User: The target is an ADF-H domain-containing protein from Pichiaceae.

Target sequence: MSQSICKIPSTTKQQLRKFRLTPIKQSTTTIPTQLYKIDKEQELQLDESLDLENFDDLAEELPDNSPCYILMNYGYTKPDGRFVSPLVGIYWRPDTARGEAKMLYAGAVELFKKEVGCNMWLECSDEDEIPDLKAEIEK

Starting nanobody sequence: EVQLVESGGGLVQPGRSLTLSCAASGFTVNTMIMGWYRQAPGKQRELVAAIDGGHPSYADSVKGRFTISRDNAKNSIYLQMNSLRPEDTALYYCAALYVRTGNLYWGQGTQVTVSS

The two are predicted to dock like this:
């Protein structure tokens, strides 16, 4: 397994912990979302924090030519009435990314997953797959 | 089973050249993004060069000195390293990314030492 490709700075670890531990209430109407990137020093950084109005809006936020890692606190009500809020990780890996970026993000993804500890981990290479991700989360 | 076997490392003087080879088995290199990484003692592993569909890319520190190439008939990739410097001293790893699955495979590495 690759161990040394990327570092997670302590500031990023603190941001991840804060996001993971932030409660989502049934009254919450947006989807807290974070996009993470690997900078040119090969360190993992929080790139954007977003509050999406709906899941499908994620498609508009994805970089066209670069991978990224996404965290979402996705609260929704199941058909049986229970409210759940899984922490969802999404690996955005578009075919249009440069080969060196594809390699870099592939090498760091297990480090990210380990640090975050998501309830669900999904992958996506095309914006048209976004509705399928929503359906997978809500199964 | 996917395997990557690097060879060609050694001790060389500054200013000299060395060619690294990576023989692949269990897959066809033209179905992969192939690359070379290196790791110096006490430093994190860094991408040195990658080749994707015949398009090479390089880290700034090696641009103009190193050349990555792919030989589909031998199912291998190479790294031609010219004008070697002491800071090029590292354990060099071959890597392969299977784009369909996102799986990344590593060789065991070959040591390059540039010293007087």

Advisor: Every structure and effect described here is a computed prediction, not a measurement.

User: What do D52K and T101N do to the nanobody?

Advisor: They are predicted to diminish binding greatly. Binder D52 in CDR2 rests against target G99, and T101 in CDR3 grazes target R93 and E123, but the mutant cannot be placed reliably. A lysine might be repelled by nearby target K102, though neither swap is tested alone. The start remains the working design.

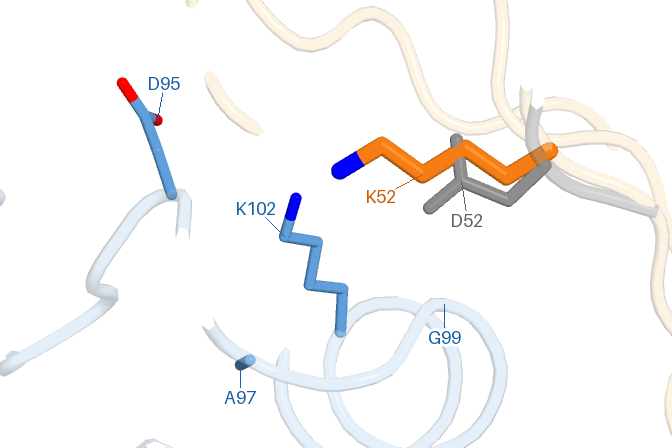
D52K is laid onto the earlier pose near target G99 and K102, with the old side chain gray, the new one orange and target residues blue. Only one of the repeated predictions is pictured each time, with dashes for its possible hydrogen bonds; the text follows the consensus of the predictions, so the two can differ.

User: What about A50Y with A95K?

Advisor: This pair is expected to hurt, so it is dropped. In CDR2, Y50 keeps alanine's contact with target E100 and adds G99, while K95 in CDR3 only brushes target Q3 and M103. Binder D52 loses its packing, and hydrogen bonds from binder S57 to target E100 and binder Q44 to target Q42 disappear. The bulky tyrosine may displace its neighbors.

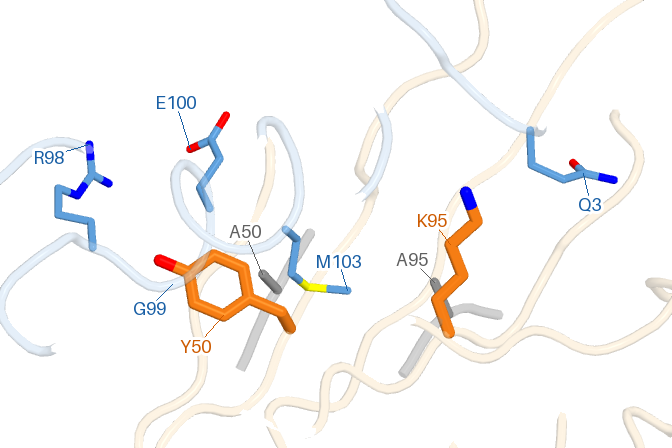
A50Y and A95K are shown with target Q3, G99, E100 and M103.

User: And H55R?

Advisor: Predicted binding is essentially unchanged, and the swap is not kept. Neither histidine nor arginine makes a lasting target contact from this CDR2 position, which probably explains the indifference.

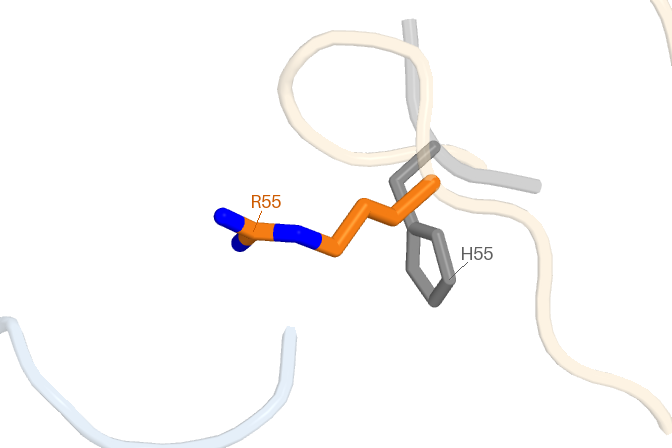
H55R is shown with no target residue close enough to draw.

User: How do I33F and D52Y fare?

Advisor: They are expected to hurt badly and are discarded. I33 in CDR1 fits against target G99, K102 and M103, and binder D52 also meets G99. With aromatic rings at both positions, no dependable binding arrangement emerges, perhaps because there is too little room against this target helix.

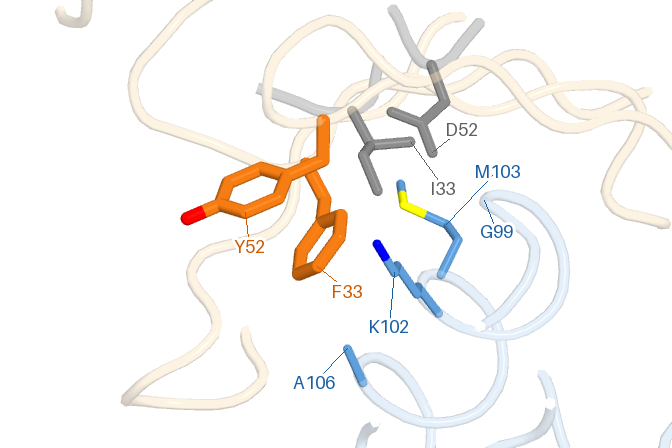
I33F and D52Y appear with target G99, K102, M103 and A106.

User: What happens with V99T?

Advisor: V99T is predicted to boost binding and enters the working design. This CDR3 residue hydrogen-bonds to target R93 through its backbone both before and after. Elsewhere, binder L47 gains packing on target M103 and binder S57 on target E100, while binder R45 loses its bond to target Q42. Threonine has valine's shape but carries a hydroxyl, which may better suit the charged surroundings.

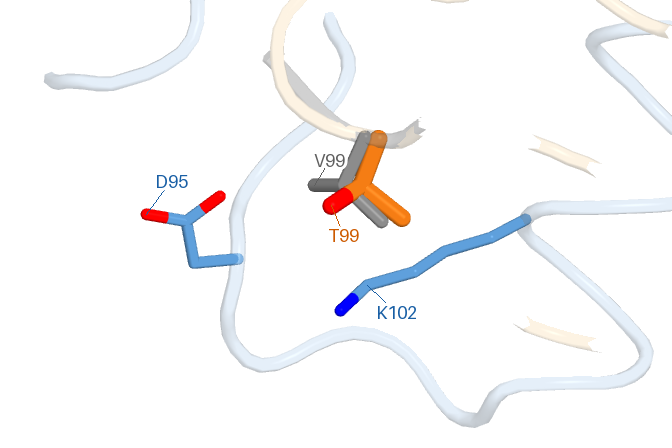
V99T is shown beside target D95 and K102.

User: What about S57T with L104D?

Advisor: A large drop in binding is predicted, with no trustworthy pose, so neither stays. S57 in CDR2 packs against and hydrogen-bonds to target E100, while binder L104 in CDR3 skims target M103, A106 and G107. Aspartate may be costly beside that nonpolar patch, but S57T could share the blame.

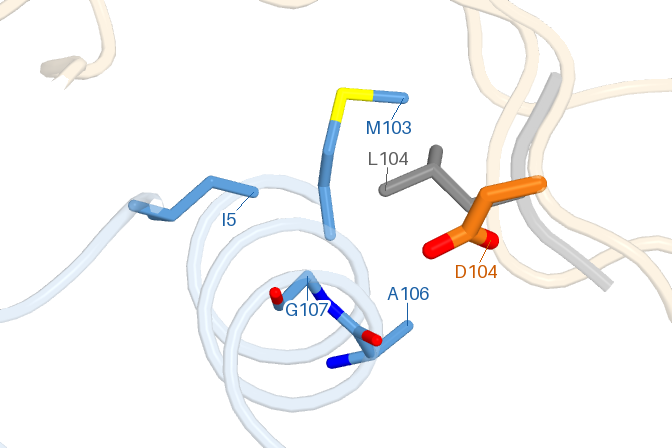
L104D is overlaid on the earlier pose near target I5, M103, A106 and G107.

User: And T101S?

Advisor: It is expected to hurt, so threonine stays. T101 grazes target R93, and serine grazes both R93 and E123. These faint CDR3 contacts do not explain the loss.

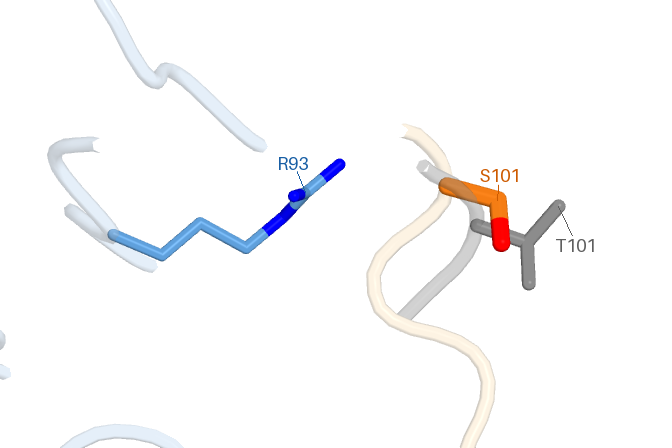
T101S is shown with target R93.

User: What does H55R do together with Y98D?

Advisor: The combination is expected to help, and both swaps join the working design. Binder position 55 goes from no steady contact to lying near target R98, a like charge, while position 98 in CDR3 has no steady contact either way. H55R alone is neutral on the starting design, which hints that Y98D is responsible, but the contacts offer no mechanism.

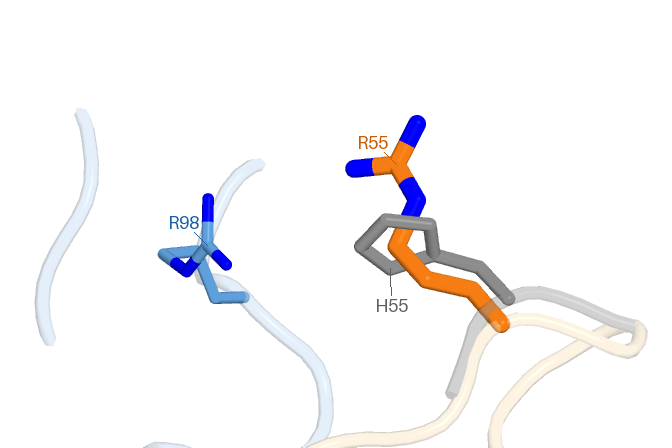
H55R is shown with target R98.

User: How does G35F fare?

Advisor: It is predicted to diminish binding sharply and is left out. G35 in CDR1 just reaches target M103, and the mutant has no reliable placement. Glycine's lack of a side chain probably leaves room for the methionine, which a phenyl ring would crowd out.

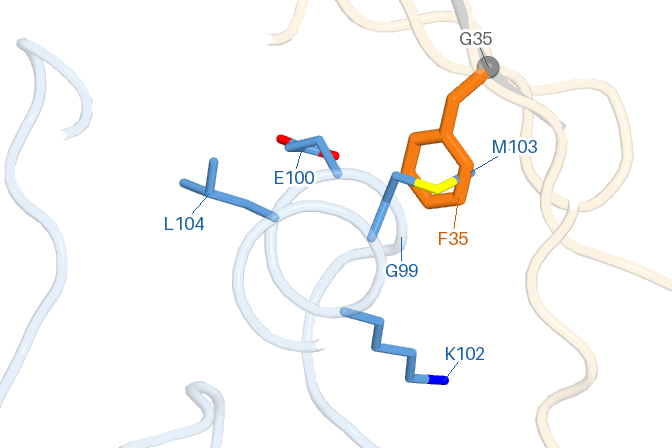
G35F is laid onto the earlier pose among target G99, E100, K102, M103 and L104.

User: What about L97K and T99V?

Advisor: These are expected to hurt severely, and the working design stands. L97 in CDR3 lies against target K102, M103 and A106, and binder T99 bonds to target R93, but the mutant finds no convincing pose. T99V undoes an earlier gain, yet the starting design docks with valine. The likelier main cause is L97K, which puts a positive charge into a hydrophobic contact beside target K102.

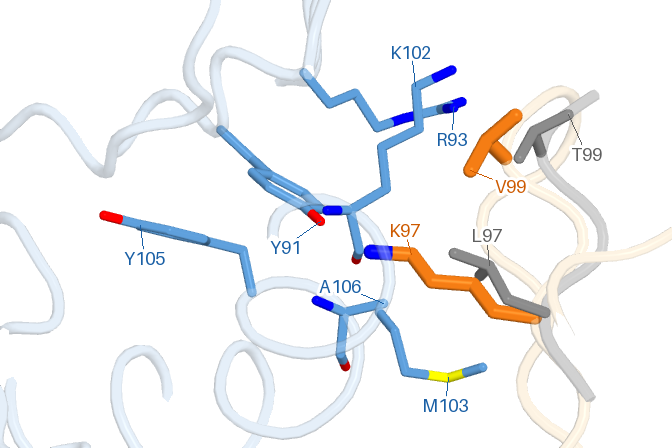
L97K and T99V are overlaid on the earlier pose with target R93, K102, M103 and A106.

User: And L97H with R100S?

Advisor: Predicted binding falls steeply, so both are dropped. Histidine meets the same target residues as leucine, and S100 in CDR3, like arginine, only brushes target R93. However, binder framework residues Y37 and L47 lose their packing on target M103, and L47 also leaves target L104. A flat, polar ring may seat the helix less well, although its effect is not isolated.

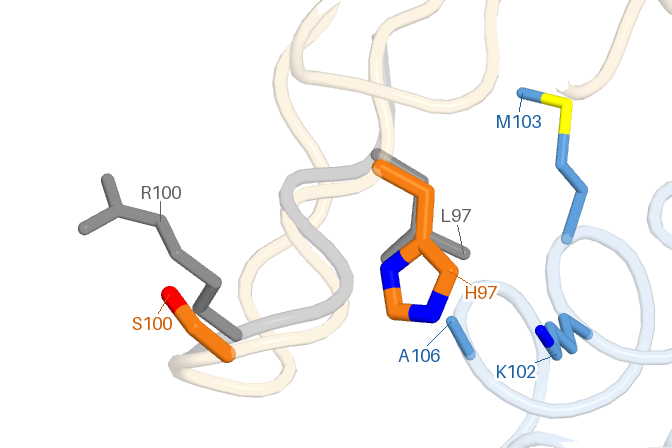
L97H and R100S appear with target K102, M103 and A106.

User: What do I33V and L97I do?

Advisor: They are predicted to diminish binding greatly and are not kept. Both positions hold on to target M103 but stop packing against target K102. Binder D52 gains a salt bridge to that lysine, while binder Q44 and R45 lose contact with target S4. Since both swaps preserve hydrophobicity, side-chain length or branching seems to matter.

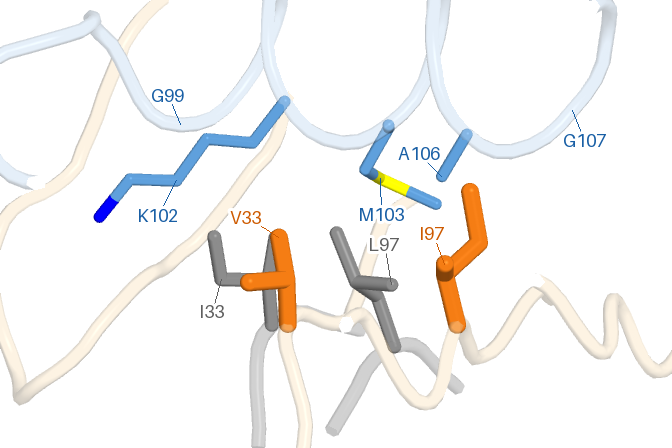
I33V and L97I are shown with target G99, K102, M103 and A106.

User: How about G35A with R100F?

Advisor: This mutant is expected to hurt and is set aside. Alanine packs against target M103 where glycine hardly reaches it, and F100 remains at the fringe of target R93. Binder L104 also gains contact with M103, but binder L47 loses it, and binder A50 and S57 come off target E100. Even a methyl group may shift the helix, though R100F could contribute.

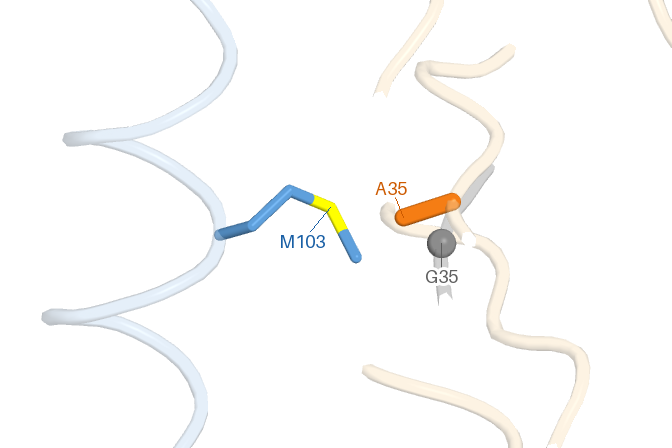
G35A is shown with target M103.

User: What happens with S57A and L104I?

Advisor: Together they are predicted to boost binding, and both enter the working design. By now binder S57 only packs against target E100, without a hydrogen bond, and alanine preserves that packing. Binder position 104 trades target A106 for M103 and G107. Isoleucine's branching may fit this nonpolar surface better, but the credit cannot be divided between the swaps.

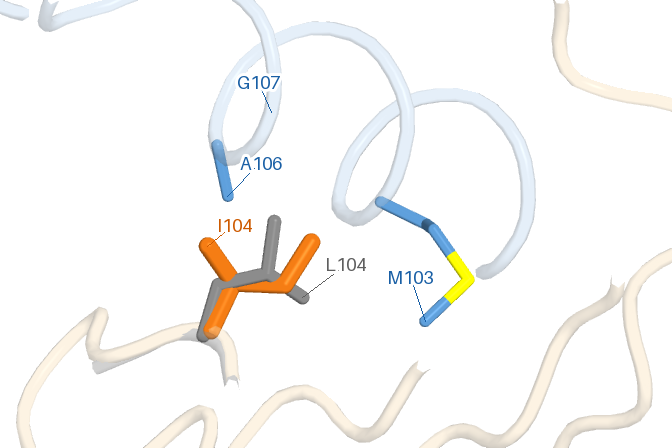
L104I is shown with target M103, A106 and G107.

User: And M34V with G102Q?

Advisor: No real change in binding is expected, and neither is adopted. Position 34 in CDR1 grazes target M103 either way. In CDR3, Q102 packs against target R93, which glycine only skims. That gain may be offset as binder T99 loses its bond to R93 and binder L47 and I104 lose target M103.

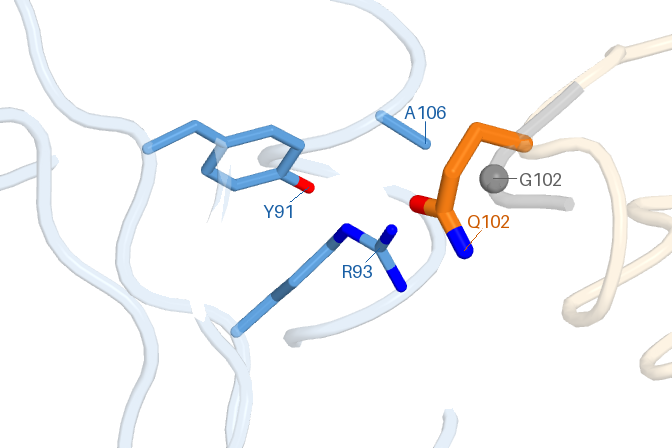
G102Q appears with target Y91, R93 and A106.

User: What about T99A and G102W?

Advisor: Predicted binding stays about level, so the working design is unchanged. Tryptophan spreads over target P67, Y91, R93 and K102, far beyond glycine's reach. However, A99 lacks threonine's backbone bond to R93, binder Y37 and I104 lose packing on target M103, and binder L97 loses target A106. New contacts at the edge may merely compensate for losses at the center.

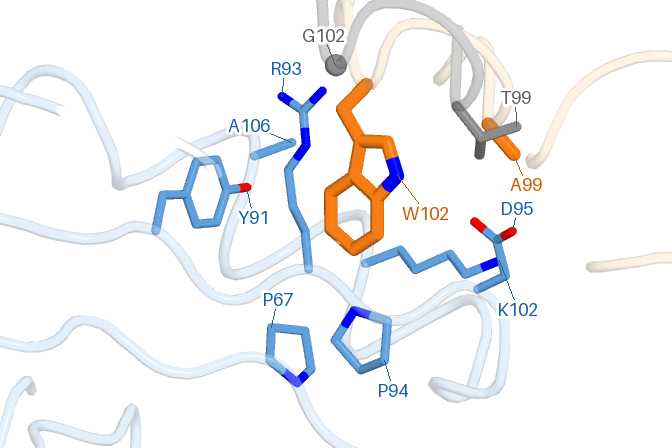
G102W and T99A are shown with target P67, Y91, R93 and K102.

User: Which design comes out best overall?

Advisor: The one carrying H55R, S57A, Y98D, V99T and L104I. It is predicted to bind far better than the start, with a confidently modelled interface.

Its sequence: EVQLVESGGGLVQPGRSLTLSCAASGFTVNTMIMGWYRQAPGKQRELVAAIDGGRPAYADSVKGRFTISRDNAKNSIYLQMNSLRPEDTALYYCAALDTRTGNIYWGQGTQVTVSS

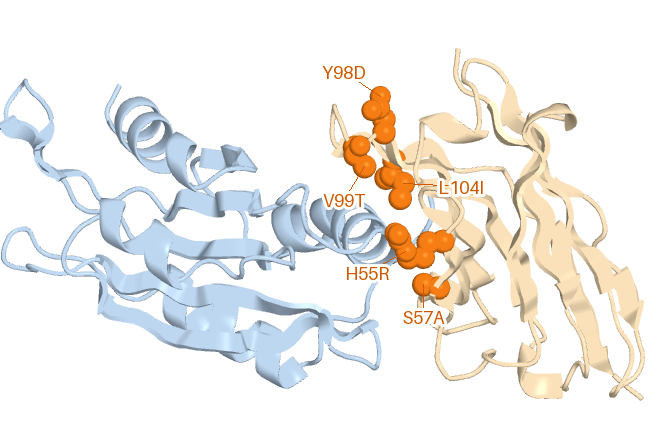
The whole final complex is shown with the target pale blue, the binder pale orange and side chains that differ from the start as orange spheres.

User: What does this target want from a binder?

Advisor: The predictions favor a close, mostly hydrophobic fit around the target helix from G99 to G107, centered on M103. Binder I33, Y37, L47, L97 and I104 all pack against that methionine, and Y37 also hydrogen-bonds to its backbone. Isoleucine at 33 and leucine at 97 reach target K102 as well, and every mutant replacing either fares far worse, though each includes another swap.

Around this core, compact binder residues are favored: G35 beside target M103, A50 and A57 against target E100, and D52 against target G99. Threonine is preferred to valine at binder position 99, whose backbone bonds to target R93, and to serine at 101. Framework Q44, R45 and W106 hold the target loop from S4 to K7 through hydrogen bonds and packing. Binder R55 and D98 are favored as a pair, for unclear reasons.

The predictions argue against aromatic bulk at binder position 35 and probably at 33, 50 and 52. Paired swaps also caution against lysine at 52, polar or charged residues at 97, and aspartate at 104. Larger side chains at 102 bring no expected benefit when packing on target M103 is lost along the way.